Side-chain swaps in a minibinder against a FeoA-like protein

The target is a bacterial ferrous iron transporter FeoA-like domain-containing protein.

Target sequence: MTLADLKVGNRARIVELAGEDETVERLMEMGLTEGTEFSLVRFAPLGDPLEIKTRGYHLSLRKADAANIKVEPING

Starting binder sequence: QKKEPYEYLMMSNENFTVFIEIYEDENGKPIYDPFIYDKDGNLVRKADDGEFESEIDAFKFGMEFLEKQ

Predicted starting complex, target first:
């Protein structure tokens, strides 16, 4: 499943970054690397972008970029 | 007339919010303009118009501000 598939309140961990090398590099520069844990905080009114919380800060992601981020759900 | 932003990205901590407005210049090139607001909604920092042509550079501008606070 991808980050774009989560619901508000879900927590997850990044397991894989997909897509072109340039896209992967950009996501990594944003701090979205394999093993990163985060929670989905909200969707913008039109469902794009979405907002996650990680490492004490919030950042928004385009739905298209979130679809390139493979995740696994976290219990607790 | 200036083109309006067609998208924005956001990052924030407990004290500040960074909005990166994304628009295209006259030639269709994407421009990334970061604006930083405090908790009360006051603009406390912005880059010069058109300074960032790279999304990553605009992101780093905002993150460096947030990390120094």

All structures and binding outcomes described here are computed by a model, and none has been measured.

The first variant swaps Asn13→Arg in the binder's first strand, where the asparagine has no lasting contact with the target. The swap is predicted to be helpful. Arg13 lies against target Tyr57, probably because its longer side chain can reach the aromatic ring. This variant becomes the incumbent, the design on which further swaps are made.

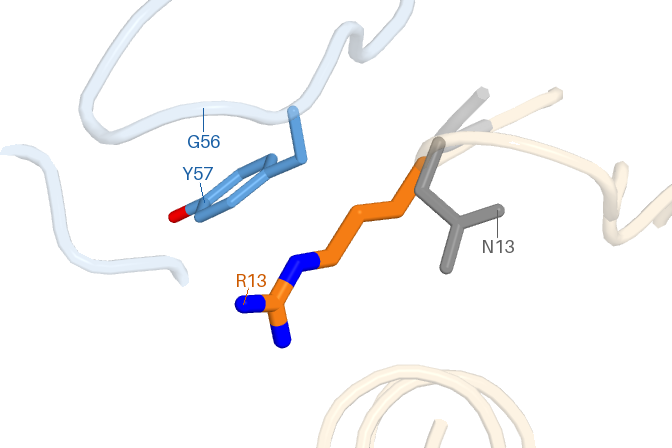
Asn13→Arg beside target Gly56 and Tyr57, with the old side chain in gray, the new one in orange and target residues in blue. Throughout, dashed lines are the polar contacts of just the one model drawn; the text goes by what most predictions agree on, which may be fewer bonds.

In the binder's helix, Lys60→Tyr replaces a lysine that forms a salt bridge with target Glu29. By the model, the variant is about as likely to bind as the incumbent, which stays. The tyrosine hydrogen-bonds to the backbone of Glu29, and binder Phe59 gains contact with target Leu59, which together may offset the lost charge pair.

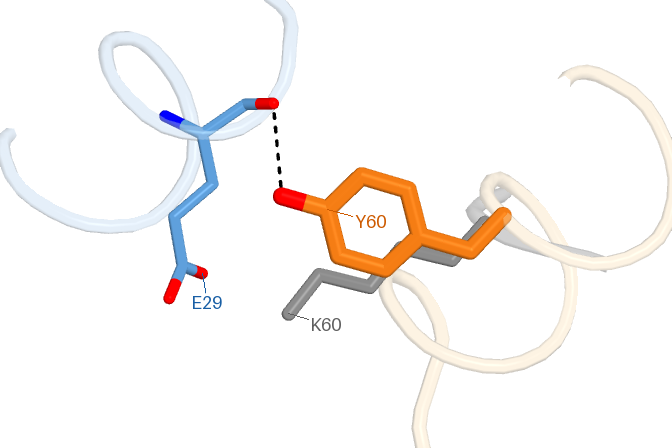
Lys60→Tyr with target Glu29.

Phe59→Arg changes a helix residue that rests on target Met30. The result is a far poorer predicted binder, and the model cannot place it reliably on the target. A likely reason is that a charged group is costly to bury against a nonpolar methionine.

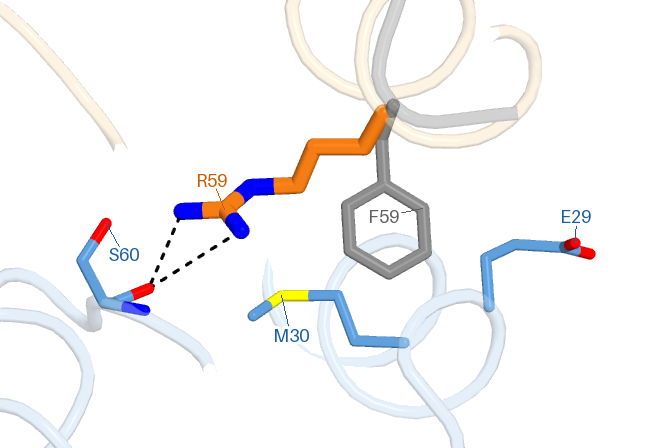
Phe59→Arg with target Glu29, Met30 and Ser60.

Tyr8→Phe removes the hydroxyl from a first-strand residue that only grazes target Pro49. This is predicted to be harmless, but it is not adopted. Phe8 has no persistent target contact, so the hydroxyl seems to matter little.

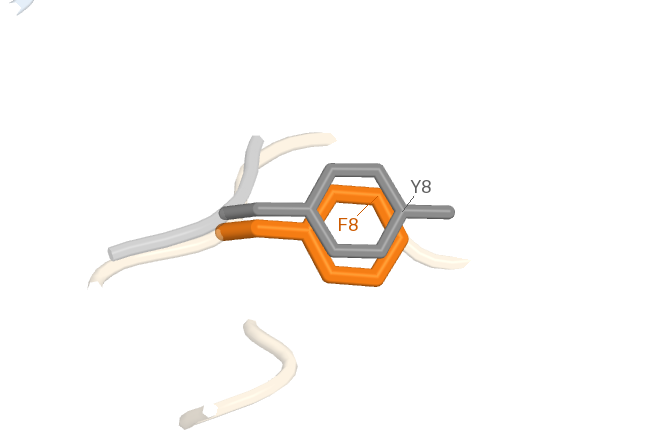
Tyr8→Phe, with no target residue near enough to draw.

Phe59→Ile puts a branched aliphatic side chain in place of the ring that sits on target Met30. The variant is far more likely to bind, by the model, and becomes the incumbent. Ile59 touches target Arg26 and Glu29 as well as Met30. Binder Met10 gains packing against target Glu51 and His58, and binder Ile56 shifts from target Glu29 to Glu25. Meanwhile binder Leu9 loses target Arg62, and binder Lys60 loses its salt bridge. The smaller, still nonpolar side chain may let the helix seat better.

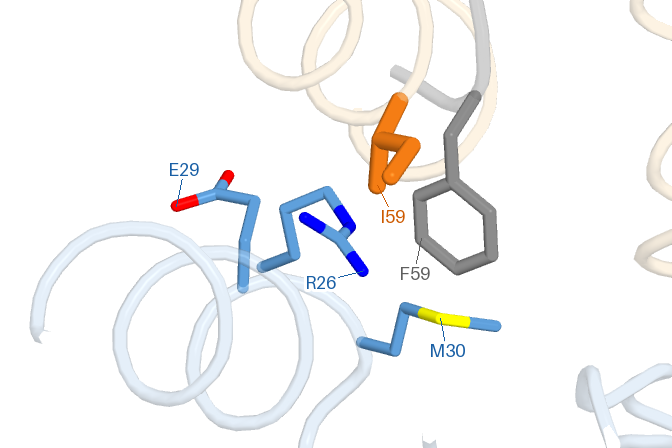
Phe59→Ile with target Arg26, Glu29 and Met30.

Met10→His and Leu66→Val come together. In the binder's first strand, Met10 lies against target Glu51 and His58 and hydrogen-bonds through its backbone to target Ser60, while Leu66 in the helix leans on target Tyr57. The pair is predicted to be severely damaging, and no dependable complex emerges. Valine may be too short to reach the tyrosine, but this variant alone cannot separate the swaps.

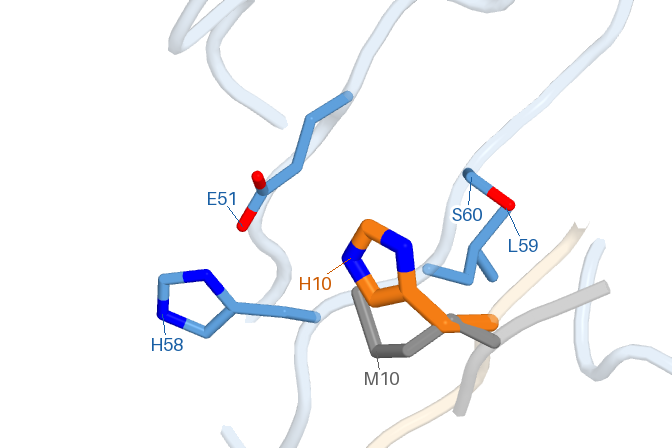
Met10→His with target Glu51, His58, Leu59 and Ser60.

Leu9→Tyr and Arg13→Gln both alter the first strand, where the leucine brushes target Ser60 and the arginine covers target Tyr57. The model finds this variant much less likely to bind and leaves its position uncertain. Extra bulk at position 9, loss of the arginine's contact, or both could be responsible.

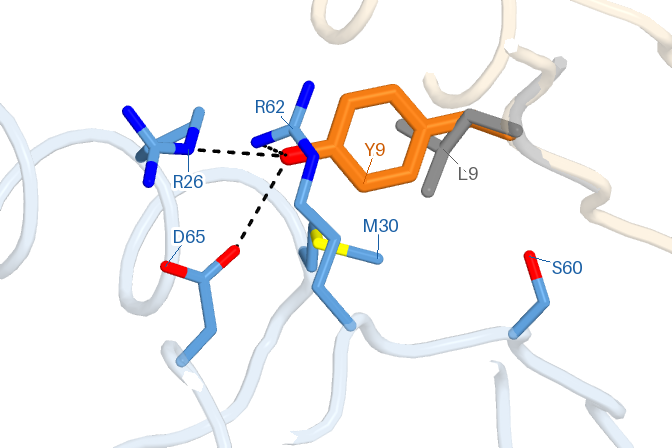
Leu9→Tyr with target Arg26, Met30, Ser60, Arg62 and Asp65.

Met10→His is next paired with Glu67→Thr. The methionine contacts target Glu51, His58 and Ser60, and the glutamate, in the helix, just reaches target Tyr57. The combination is predicted to be tolerated, leaving the incumbent in place. His10 keeps the backbone bonds and rests against Glu51 and Ser60, Thr67 still skims Tyr57, and binder Ile59 loses target Met30. Since histidine is acceptable here, Leu66→Val is the likelier cause of the earlier pair's decline.

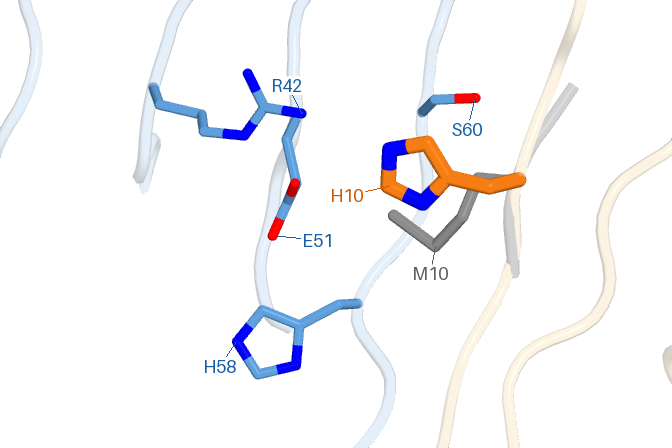
Met10→His with target Arg42, Glu51, His58 and Ser60.

Leu9→Asn and Ile56→Gln turn two nonpolar binder residues into amides. Leu9 lightly touches target Ser60, and Ile56, in the helix, sits against target Glu25 and Arg26. Together the swaps are predicted to be very harmful. The model settles on no clear binding arrangement, so lost nonpolar packing is only a plausible explanation.

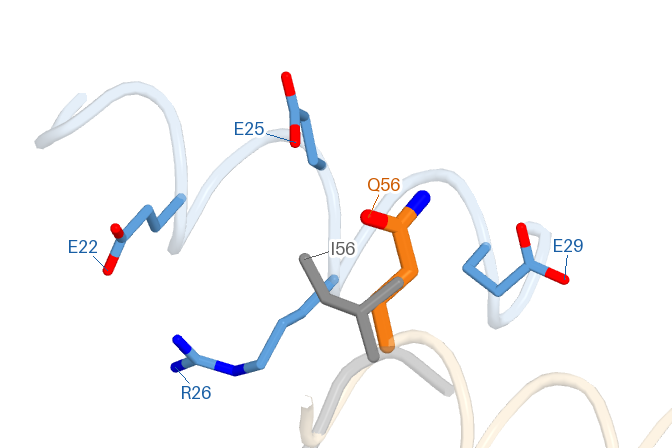
Ile56→Gln, made alongside Leu9→Asn, with target Glu22, Glu25, Arg26 and Glu29.

Ile56→Gln is then made alone, again replacing the side chain that spans target Glu25 and Arg26. It gives a poorer predicted binder. Gln56 retains Glu25 but loses Arg26, suggesting that isoleucine better fits the aliphatic stems of these charged residues. The drop is smaller than for the pair, so Leu9→Asn probably carries a cost too.

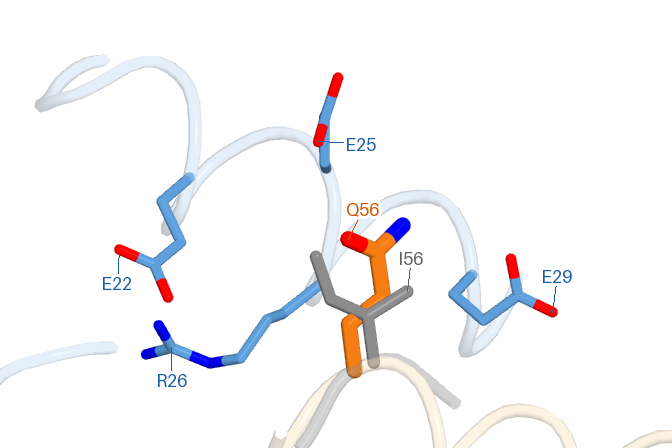
Ile56→Gln alone, with target Glu22, Glu25, Arg26 and Glu29.

Met10→Ile changes the residue lying across target Glu51 and His58, while Ile22→Val shortens a second-strand residue in marginal contact with target Arg62. Binding is far less likely, by the model, which offers no trustworthy placement. Branching next to the backbone might disturb the pairing with target Ser60, or the valine might loosen the binder's core; neither swap is tested alone.

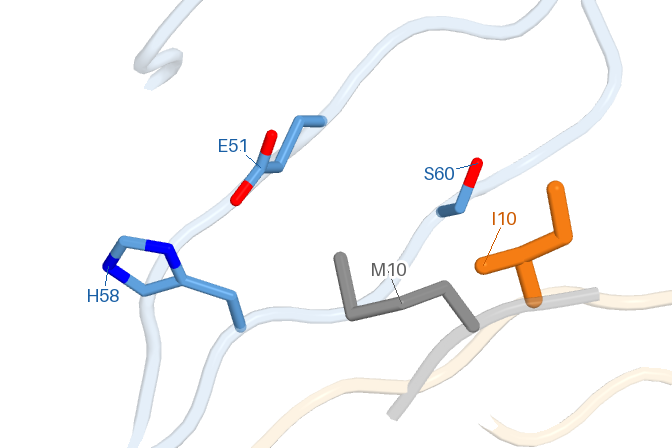
Met10→Ile with target Glu51, His58 and Ser60.

Ser54→Arg and Lys60→Arg introduce two arginines. Ser54, in a binder loop, has no regular target partner, and Lys60 now touches target Glu29 without a salt bridge. The pair is predicted to be advantageous, and both swaps enter the incumbent. Arg60 lies against Glu29 and restores the bridge, binder Ile56 regains contact with that glutamate, and Arg54 finds no steady partner. The contacts point to position 60, though a contribution from the added charge at 54 cannot be excluded.

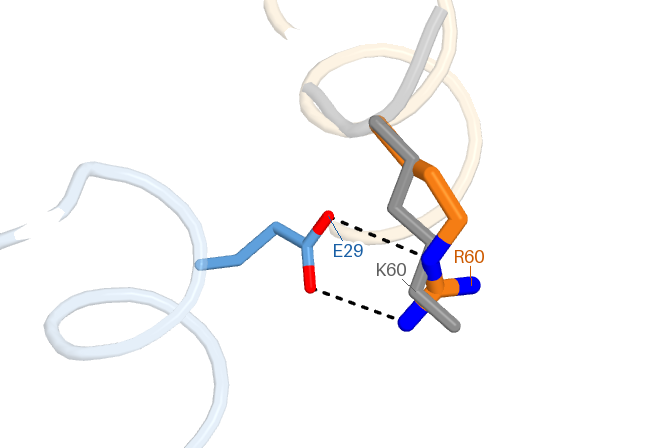
Lys60→Arg with target Glu29.

Met10→Glu is combined with Arg54→Ser, replacing the methionine on target Glu51 and His58 and reverting a loop residue that has no stable contact. This variant is predicted to be a poorer binder. Glu10 keeps the backbone bonds to target Ser60 but loses the side-chain packing, Ser54 remains unengaged, and binder Ile56 leaves target Glu29. Repulsion between Glu10 and target Glu51 is a reasonable guess, although the reversion may share the blame.

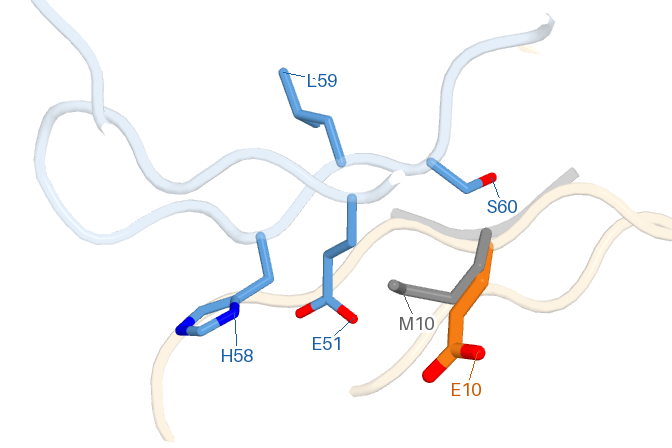
Met10→Glu with target Glu51, His58, Leu59 and Ser60.

Glu7→Asp shortens a first-strand residue that lies along target Arg62 and forms a salt bridge with it. The swap is predicted to be harmful. Asp7 hardly reaches the arginine, and binder Met10 loses target His58. With the charge unchanged, side-chain length appears to be what sustains this bridge.

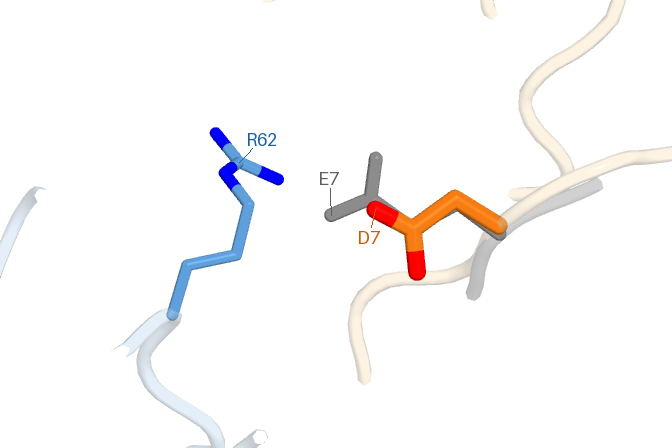
Glu7→Asp with target Arg62.

Glu14→Lys reverses the charge of a loop residue that skims target Gly56, and the accompanying Ile31→Val trims a third-strand residue with no consistent target contact. The variant is a better predicted binder and takes over as incumbent with both swaps. Lys14 still only skims Gly56 and Val31 gains no partner, so the contacts do not explain the improvement.

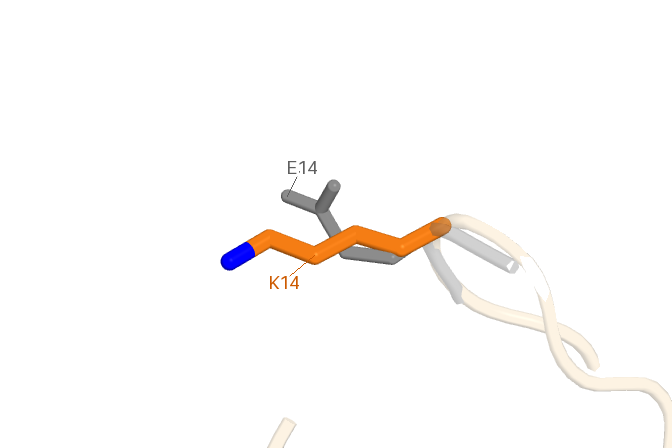
Glu14→Lys, with no target residue near enough to draw.

Leu9→Tyr now appears alone, enlarging the strand residue that brushes target Ser60. It is predicted to be highly damaging. Tyr9 presses on target Met30 and Ser60 and hydrogen-bonds to the Ser60 backbone, but binder Glu7 loses its packing on target Arg62 and binder Met11 comes off Met30. The ring seems to win its contacts by displacing more valuable ones.

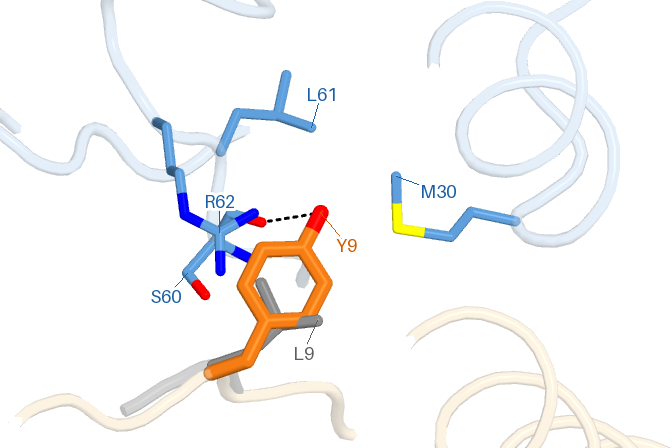
Leu9→Tyr with target Met30, Ser60, Leu61 and Arg62.

Leu66→Met exchanges one nonpolar residue for another where the helix meets target Tyr57. By the model, this variant is much less likely to bind. Met66 still touches the tyrosine, so the contacts give no explanation. Taken with the valine variant, the result hints that leucine's particular shape matters.

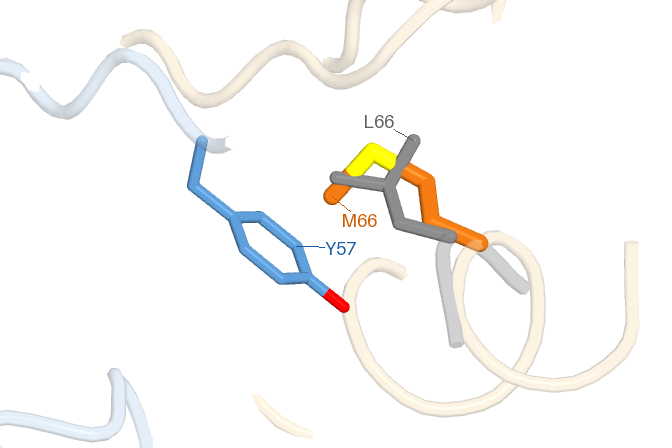
Leu66→Met with target Tyr57.

Ser12→Tyr places a ring on a first-strand residue whose backbone hydrogen-bonds to that of target His58. The outcome is a much poorer predicted binder. Tyr12 preserves that bond and adds both packing and another hydrogen bond with His58, but binder Met10 loses its hold on target Glu51 and His58. Positions 10 and 12 project from the same face of the strand, so the tyrosine probably crowds the methionine out.

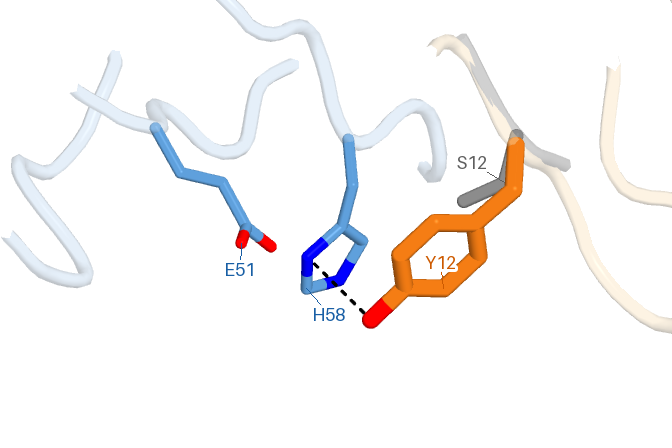
Ser12→Tyr with target Glu51 and His58.

Arg13→Asn restores the starting residue where the binder's arginine rests on target Tyr57. The reversion is predicted to be strongly harmful. Asn13 makes only a glancing contact with target Gly56, supporting the inference that reaching Tyr57 is what makes arginine useful here.

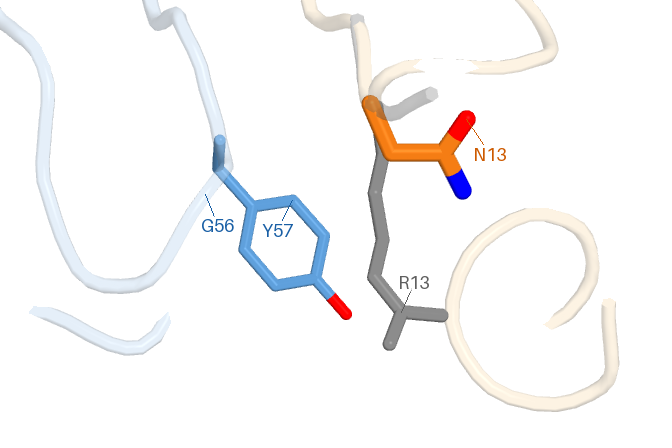
Arg13→Asn with target Gly56 and Tyr57.

The best design overall is the incumbent carrying Asn13→Arg, Glu14→Lys, Ile31→Val, Ser54→Arg, Phe59→Ile and Lys60→Arg. It is a far better predicted binder than the starting design, and its interface is modelled with confidence.

Final binder sequence: QKKEPYEYLMMSRKNFTVFIEIYEDENGKPVYDPFIYDKDGNLVRKADDGEFEREIDAIRFGMEFLEKQ

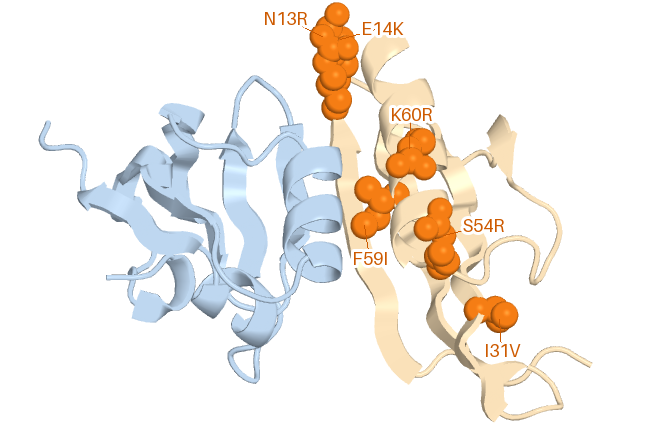
The whole final complex, with the target in pale blue, the binder in pale orange and side chains that differ from the start as orange spheres.

The predictions favor a binder that pairs a strand with the target's strand and lays a helix against the target's helix. The backbones of binder positions 10 and 12 bond to target Ser60 and His58. Along this strand, the model prefers glutamate at 7, long enough to bridge to target Arg62, and arginine at 13 to cover target Tyr57. Methionine at 10 spans target Glu51 and His58, with histidine tolerated in one pairing, and binder Met11 rests on target Met30 and Leu59.

On the binder's helix, the predictions favor compact nonpolar side chains: isoleucine at 56 and 59 against the patch formed by target Glu25, Arg26, Glu29 and Met30, and leucine at 66 against target Tyr57. Arginine at 60 supplies a salt bridge to target Glu29, although its benefit is seen only together with binder Arg54. Binder Glu55 bridges to target Arg26 and Arg62, and binder Met63 touches target Met30 and Tyr57, but like Met11 they are never varied.

The swaps to avoid, by the model, are arginine at binder position 59, glutamine at 56, aspartate at 7, asparagine at 13, methionine at 66 and tyrosine at 9 or 12. Both tyrosines add contacts of their own while their neighbors lose theirs, so a new contact on this strand is best judged by what happens to the whole interface.